Designing a minibinder against Fucolectin-5-like from Hydra vulgaris

The site on this Hydra vulgaris protein is built mostly from loops, where aromatic and aliphatic side chains lie among charged and hydroxyl-bearing ones. The chemical problem is to cover greasy surface with a small helical binder while compensating any polar groups that lose their water. All structures and outcomes here come from a structural model, so they are likely but unverified predictions.

Target sequence: IGPLCENKTPCGNLYCRDVCSTDALVHKYQCLVNIDISRDATPSLSSTYSALFASIYAIDGDLTTLAHSRFEHQSWFKLDLHYVYQIMQIVIFNRVSCCQERMNGNLLIVSVSDEYLNVPEIATLTSDLKQTFTGLFIGRYVFLVQLSDNPLQLAEINVFA

Starting binder: GEALRKAKAEAVENIIKRSEEKHAKSKDPKEREFLMRLVVYIADLADQTGKPIDKISEEDLDKILKAIDEKIKEYEKSQ

Folding the sequences together gives this model.
């Protein structure tokens, strides 16, 4: 059992569950502890190399499938969590079969808006097969951004709130 | 020549496309898994060259096409 955030008027309080229905002046979020919320999220890719590399394969729980963009400038992966959360941990799994170096230098961004431009990254990814980022990241959207013309590729992403 | 290389690159891309189409229509779990794994295998071979398929050398395309044929024959024998 983790902390619950209460909201304030209009709504929002960082240490308890957000029970406020208004979204006028505050970002809505809910504090969750060790619950992977990526399963209920909506993933997307800037482009798709093949229908069998679609964005859904980044959240299917199967490390042998992957999401994979085409070769294009600044490809991205987006995970829409549908609400603002206080995210405690993000785990990134790289492609295991080859080409792990393509992930090196990718940006990991958590944003409250459906946009990654002008949002500071929370991390720069390496080529490691598994990477864990622990912190307090407030947002609704999780982006991975490829800065080269190489494809963006991702076997799995877990988002714990 | 360049025309032959492009034809081979197109052949690889068409195998991927046909595999996607077959996967979408198939109700056989074994066939669906094979088609998924085949596309991953082709992508691995192509990605190891560091180039998009339309830029891969003819020599590497020949190796990829041969590997694809062998993988398909292996699957068909197992049916």
């Amino acid at each position: 059992i983790g902390p619950l955030c209460e909201n304030k008027t209009p709504c929002g309080n960082l240490y308890c569950r957000d029970v406020c229905s208004t979204d006028a002046l505050v970002h809505k979020y809910q504090c969750l502890v060790n619950i992977d919320i990526s399963r209920d999220a909506t993933p997307s890719l800037s482009s798709t190399y093949s229908a069998l590399f679609a964005s859904i394969y980044a959240i299917d729980g199967d490390l042998t499938t992957l999401a994979h963009s085409r070769f294009e400038h600044q490809s991205w992966f987006k995970l829409d969590l549908h609400y603002v959360y206080q995210i405690m941990q993000i785990v990134i799994f790289n492609r295991v079969s080859c080409c792990q170096e393509r992930m090196n230098g990718n940006l990991l961004i958590v944003s409250v808006s459906d946009e990654y431009l002008n949002v500071p990254e929370i991390a720069t990814l390496t080529s490691d097969l598994k990477q864990t980022f622990t912190g307090l990241f407030i947002g609704r959207y999780v982006f991975l951004v490829q800065l080269s013309d190489n494809p963006l590729q991702l076997a799995e992403i877990n988002v714990f709130a | 020549g360049e025309a032959l290389r492009k034809a081979k690159a197109e052949a690889v891309e068409n195998i991927i496309k046909r595999s996607e189409e077959k996967h979408a229509k198939s109700k056989d779990p074994k066939e669906r898994e094979f088609l998924m794994r085949l596309v991953v295998y082709i992508a691995d071979l192509a990605d190891q060259t560091g180039k998009p398929i339309d830029k891969i050398s003819e020599e590497d395309l020949d190796k990829i096409l041969k590997a694809i044929d062998e993988k398909i024959k292996e699957y068909e024998k197992s049916q």

Each design is compared with the parent, meaning the best design so far. The first parent is the starting binder, which the model cannot place reliably on the target.

1. What does I16R do in the binder's first helix? Ile16 is a branched hydrocarbon with no assignable contacts, since the parent's position is uncertain. Predicted binding is reduced. The arginine version also fails to settle on the target, so contacts cannot explain the loss.

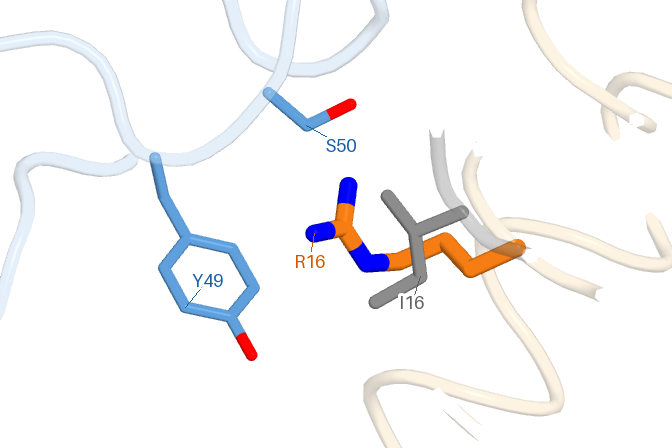
Close-up of I16R near target Tyr49 and Ser50, with the old side chain in gray, the new one in orange and target residues in blue. Dashes in these pictures mark polar contacts in a single prediction; some don't hold up in repeat predictions, and the text doesn't count them.

2. How does H23K, farther along that helix, compare? It trades an imidazole ring with no known partner for a flexible, positively charged chain. The mutation is expected to reduce affinity. Placement stays uncertain, and no specific interaction can be blamed.

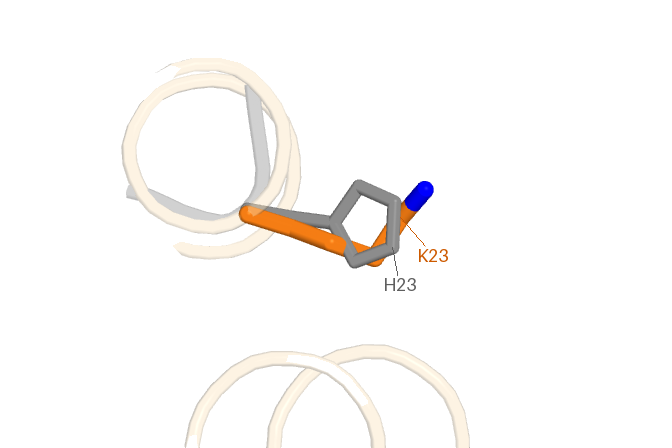
Close-up of H23K, with the old binder laid onto the new pose and no target residue near enough to draw.

3. What follows from E20Q + H23Y? Neither Glu20 nor His23 has an established contact, and the pair of mutations removes a negative charge and adds a larger ring to the first helix. Predicted affinity decreases. No dependable binding arrangement emerges, and the two effects cannot be separated.

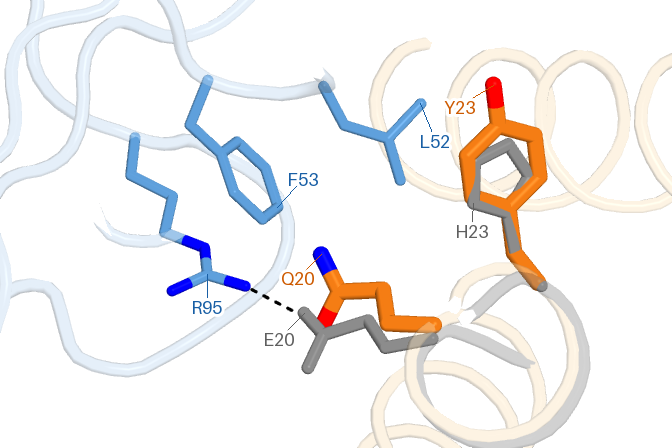
Close-up of E20Q + H23Y with target Leu52, Phe53 and Arg95, the old binder laid onto the new pose.

4. What happens with A43R in the second helix? Ala43 offers only a methyl group, and its target neighbors are unknown. Predicted binding is reduced here too. The long, charged replacement may be hard to accommodate, but that is a guess without a trustworthy complex.

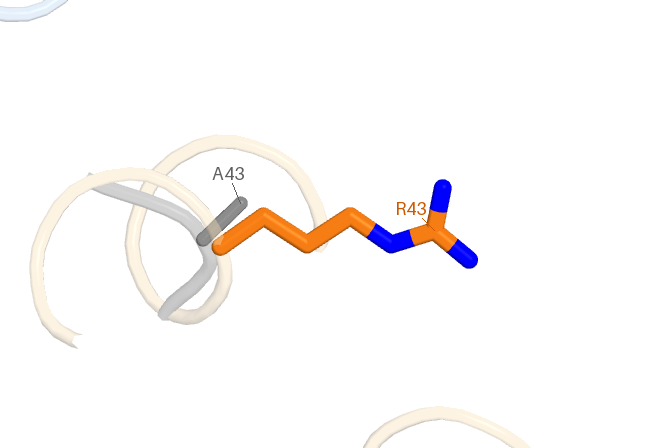
Close-up of A43R, with the old binder laid onto the new pose and no target residue within drawing range.

5. How does A46I fare, one turn later? Ala46 likewise has no identifiable partner. Affinity is expected to fall. Isoleucine adds hydrophobic bulk, but the binder still has no definite seat, leaving the cause open.

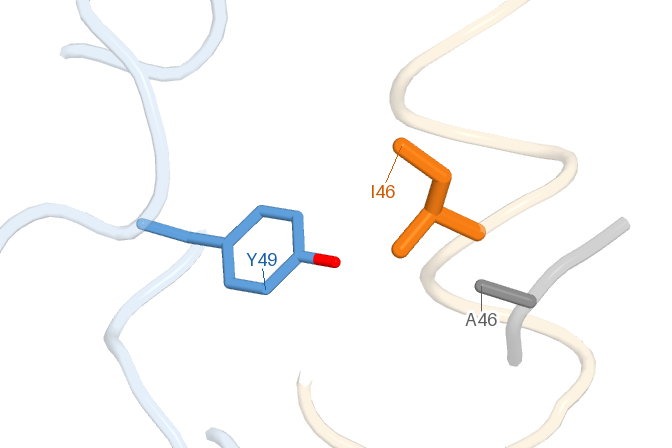
Close-up of A46I with target Tyr49.

6. What is the effect of D47E? Asp47, on the second helix, has no reliable contacts in this parent, and glutamate extends the same charge by one methylene. Predicted binding is essentially unchanged. The complex remains ill-defined, and the starting binder stays the parent.

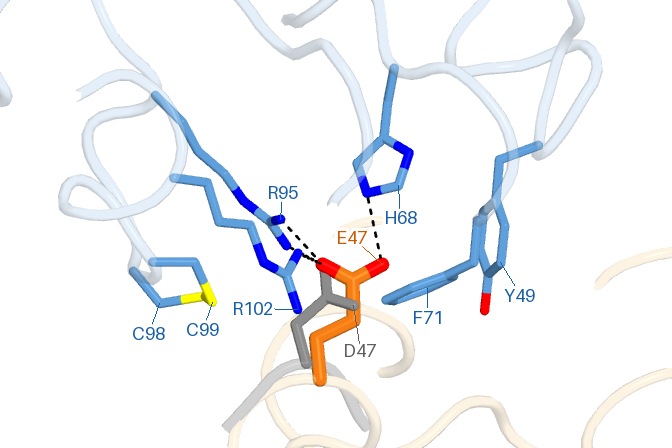
Close-up of D47E with target residues including His68, Arg95 and Arg102.

7. What comes of I16M + A43G, one mutation in each helix? Ile16 and Ala43 have no defined contacts to give up. Predicted binding is improved, and this design becomes the parent. The binder now takes a definite position, with Met16 grazing target Tyr49, Ser50 and Phe53, and Gly43 lying lightly against Tyr49, Phe53 and Arg95. A flexible chain and a missing methyl group may let the helices sit closer to these aromatic rings, although neither mutation can be credited alone.

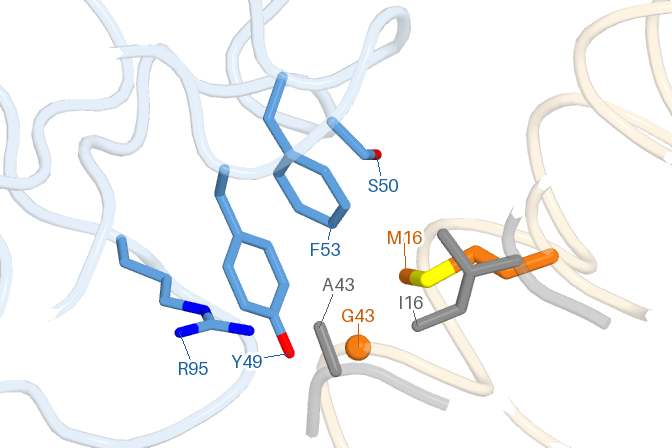
Close-up of I16M + A43G with target Tyr49, Ser50, Phe53 and Arg95.

8. What does P52W do? Binder Pro52 sits in the loop after the second helix and rests against target Phe71. Predicted affinity decreases sharply, and the model can no longer place the binder with assurance. Proline probably supplies both a compact surface for the phenyl ring and a constrained backbone, whereas tryptophan is much bulkier and leaves the loop freer.

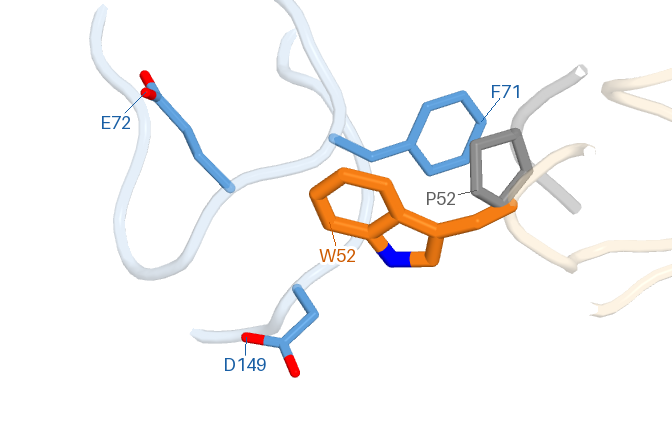
Close-up of P52W with target Phe71, Glu72 and Asp149.

9. What about E13Q? Glu13, on the first helix, makes no lasting contact with the target. The mutation is expected to enhance affinity greatly and is carried forward. Gln13 has no persistent partner either, though binder Asp44 now packs against target Cys98. The contacts do not explain so large a gain; removing a negative charge may alter the binder's internal or long-range electrostatics.

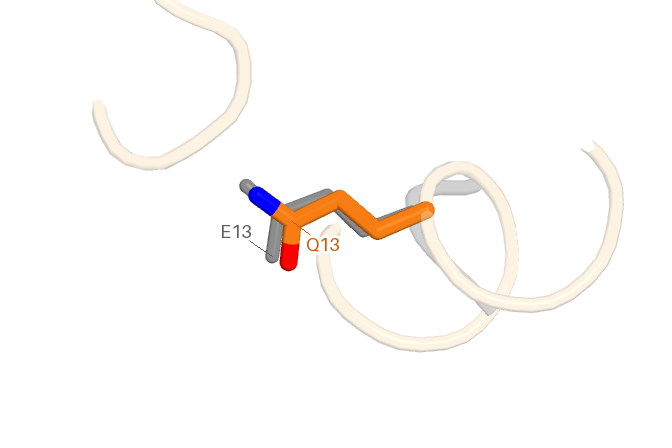
Close-up of E13Q, with no target residue close enough to be shown.

10. How does M36L turn out? Met36, on the second helix, lies against target Leu52, Tyr57 and Thr65. Predicted binding is strongly reduced. Leu36 touches those same residues, while binder Asp44 loses its packing on Cys98. Methionine's slender, unbranched chain may fit this patch in a way that a bulkier shape cannot, but the contacts alone do not account for the size of the drop.

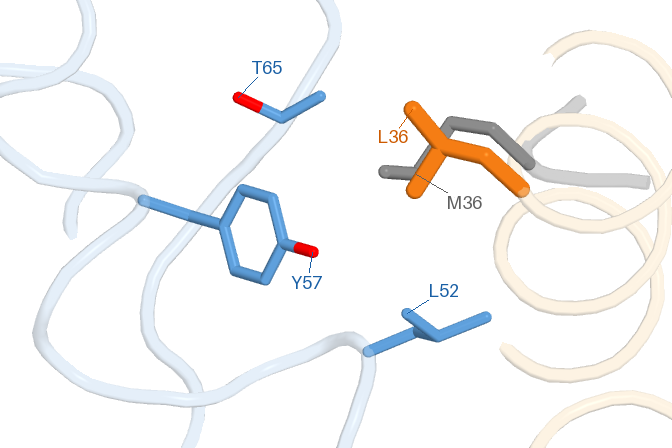
Close-up of M36L with target Leu52, Tyr57 and Thr65.

11. What results from D47F + G50L? In the current parent, Asp47 hydrogen-bonds to target His68 and packs against Arg95 and Arg102, forming salt bridges with both. Binder Gly50, in the following loop, just brushes Phe71 and Arg102. Predicted affinity falls steeply, and the binder loses its defined position. Phenylalanine cannot replace a carboxylate between arginines, which is a likely cause, but leucine could also crowd or strain the loop.

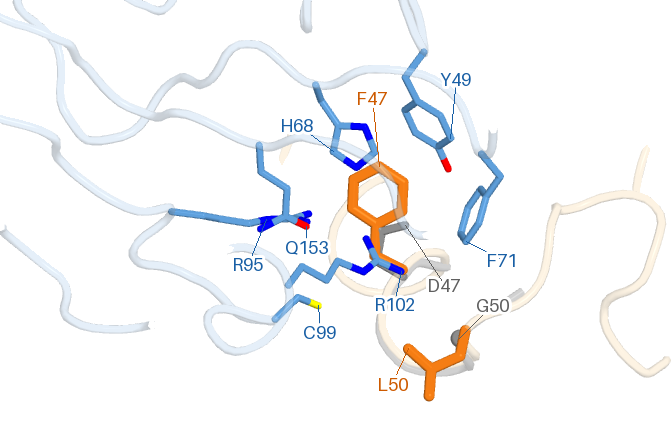
Close-up of D47F + G50L laid onto the parent's pose, with target residues including His68, Phe71, Arg95 and Arg102.

12. What does R37Q change? Arg37, on the second helix, forms a salt bridge with target Asp62 and hydrogen-bonds to the side chain and backbone of Thr64. A large loss of affinity is expected, and the modelled complex becomes unreliable. Glutamine can donate hydrogen bonds, but it is shorter and neutral, so this spot appears to need arginine's reach, its charge or both.

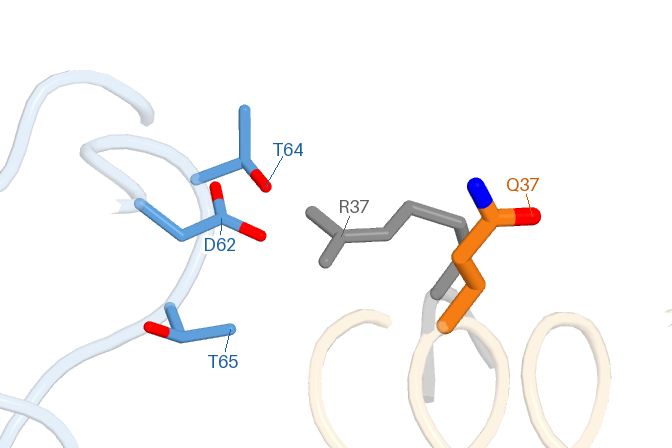
Close-up of R37Q with target Asp62, Thr64 and Thr65.

13. How does M36F + Q48M perform? Met36 contacts target Leu52, Tyr57 and Thr65, while Gln48, near the end of the same helix, leans on Cys98. Predicted binding is reduced. Both replacements keep those partners, but binder Glu20 loses its hydrogen bond to the Leu52 backbone and Asp44 no longer packs on Cys98. A rigid ring at position 36 may nudge the binder out of register, though Met48 could share the blame.

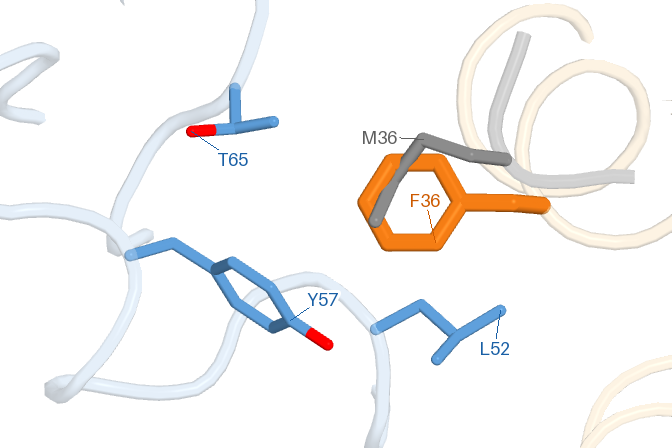
Close-up of M36F with target Leu52, Tyr57 and Thr65.

14. What is the result of V40L? Val40, midway along the second helix, only skims target Phe53, Thr64 and Ser97. Predicted affinity increases, making this design the parent. Leu40 packs properly against Phe53, probably because its extra carbon spans a gap that valine leaves open. The gain comes even though binder Arg37 gives up its bond to the Thr64 backbone and Asp44 its packing on Cys98, so neither contact seems essential.

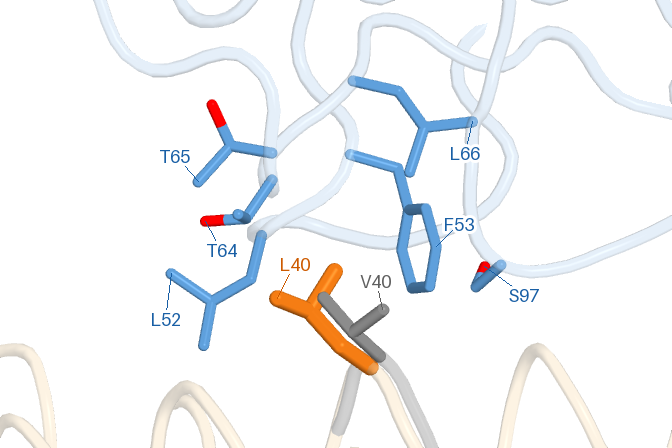
Close-up of V40L with target residues including Phe53, Thr64 and Ser97.

15. What does D44N do? Asp44, a turn beyond Leu40, makes a salt bridge with target Arg95 and a hydrogen bond to Ser97. The mutation is expected to reduce affinity. Asn44 keeps the Ser97 bond and picks up packing on Cys98, but the salt bridge is gone. Because the two side chains are nearly the same size, the negative charge is probably what matters.

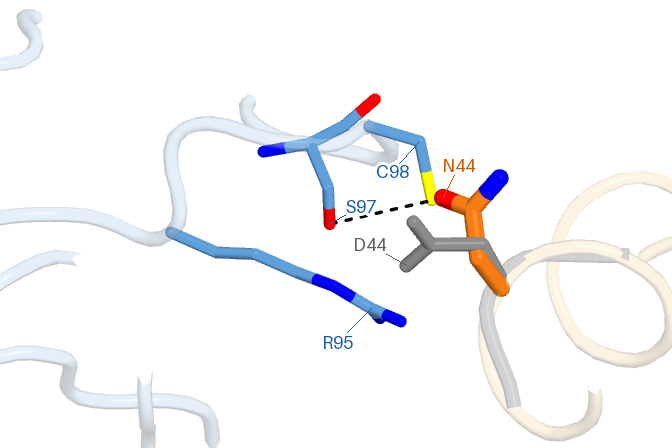
Close-up of D44N with target Arg95, Ser97 and Cys98.

16. What happens with M36F + D44W? Met36 now packs against target Leu52 and Tyr57, and Asp44 pairs with Arg95 and Ser97. Predicted binding is greatly reduced, and no stable placement is found. Tryptophan removes the charge, as asparagine does, and adds considerable bulk at a polar spot. Phe36 also appears in an earlier design with lower predicted affinity, so the loss cannot be assigned to either mutation alone.

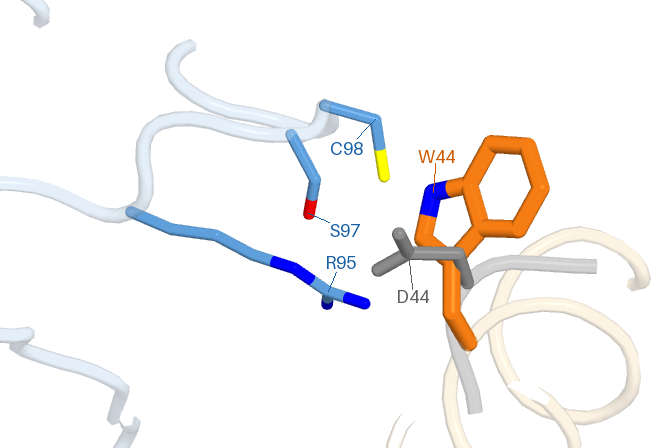
Close-up of D44W with target Arg95, Ser97 and Cys98.

The best design overall is design 14, which carries E13Q + I16M + V40L + A43G. Its predicted binding is much improved over the start, and its interface is modelled with confidence.

Final binder: GEALRKAKAEAVQNIMKRSEEKHAKSKDPKEREFLMRLVLYIGDLADQTGKPIDKISEEDLDKILKAIDEKIKEYEKSQ

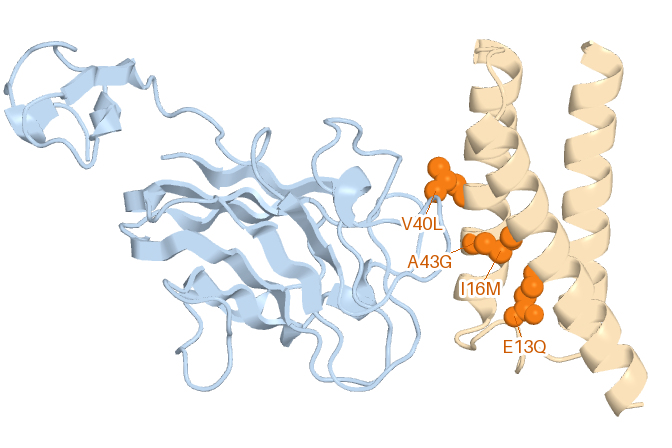
The whole final complex, with the target in pale blue, the binder in pale orange and side chains that differ from the start as orange spheres.

The predictions favor a binder whose second helix presents a hydrophobic center flanked by matched charges. In the center, flexible Met36 covers target Leu52 and Tyr57, Val39 meets Leu52 and Phe53, and Leu40 reaches Phe53 better than valine does. On one side, binder Arg37 supplies a long, positive side chain for target Asp62 and Thr64. On the other, the binder needs carboxylates: Asp44 for Arg95 and Ser97, and Asp47 for His68, Arg95 and Arg102.

Around the rim, binder Gln48 rests on target Cys98 and compact Pro52 on Phe71. From the first helix, His23 packs against target Leu52, and Glu20 hydrogen-bonds to Ser50 and the backbone of Ala51 and Leu52, although these two binder positions are varied only before the complex is well defined. The predictions also favor neutral Gln13, for reasons the contacts leave unclear, and Met16 with Gly43 as a pair.

They argue against neutralizing binder Arg37 or Asp44, replacing Met36 with leucine, or putting tryptophan in place of Pro52. Large aromatic residues at binder positions 36, 44 and 47 also look unfavorable, though each is tested only alongside another mutation.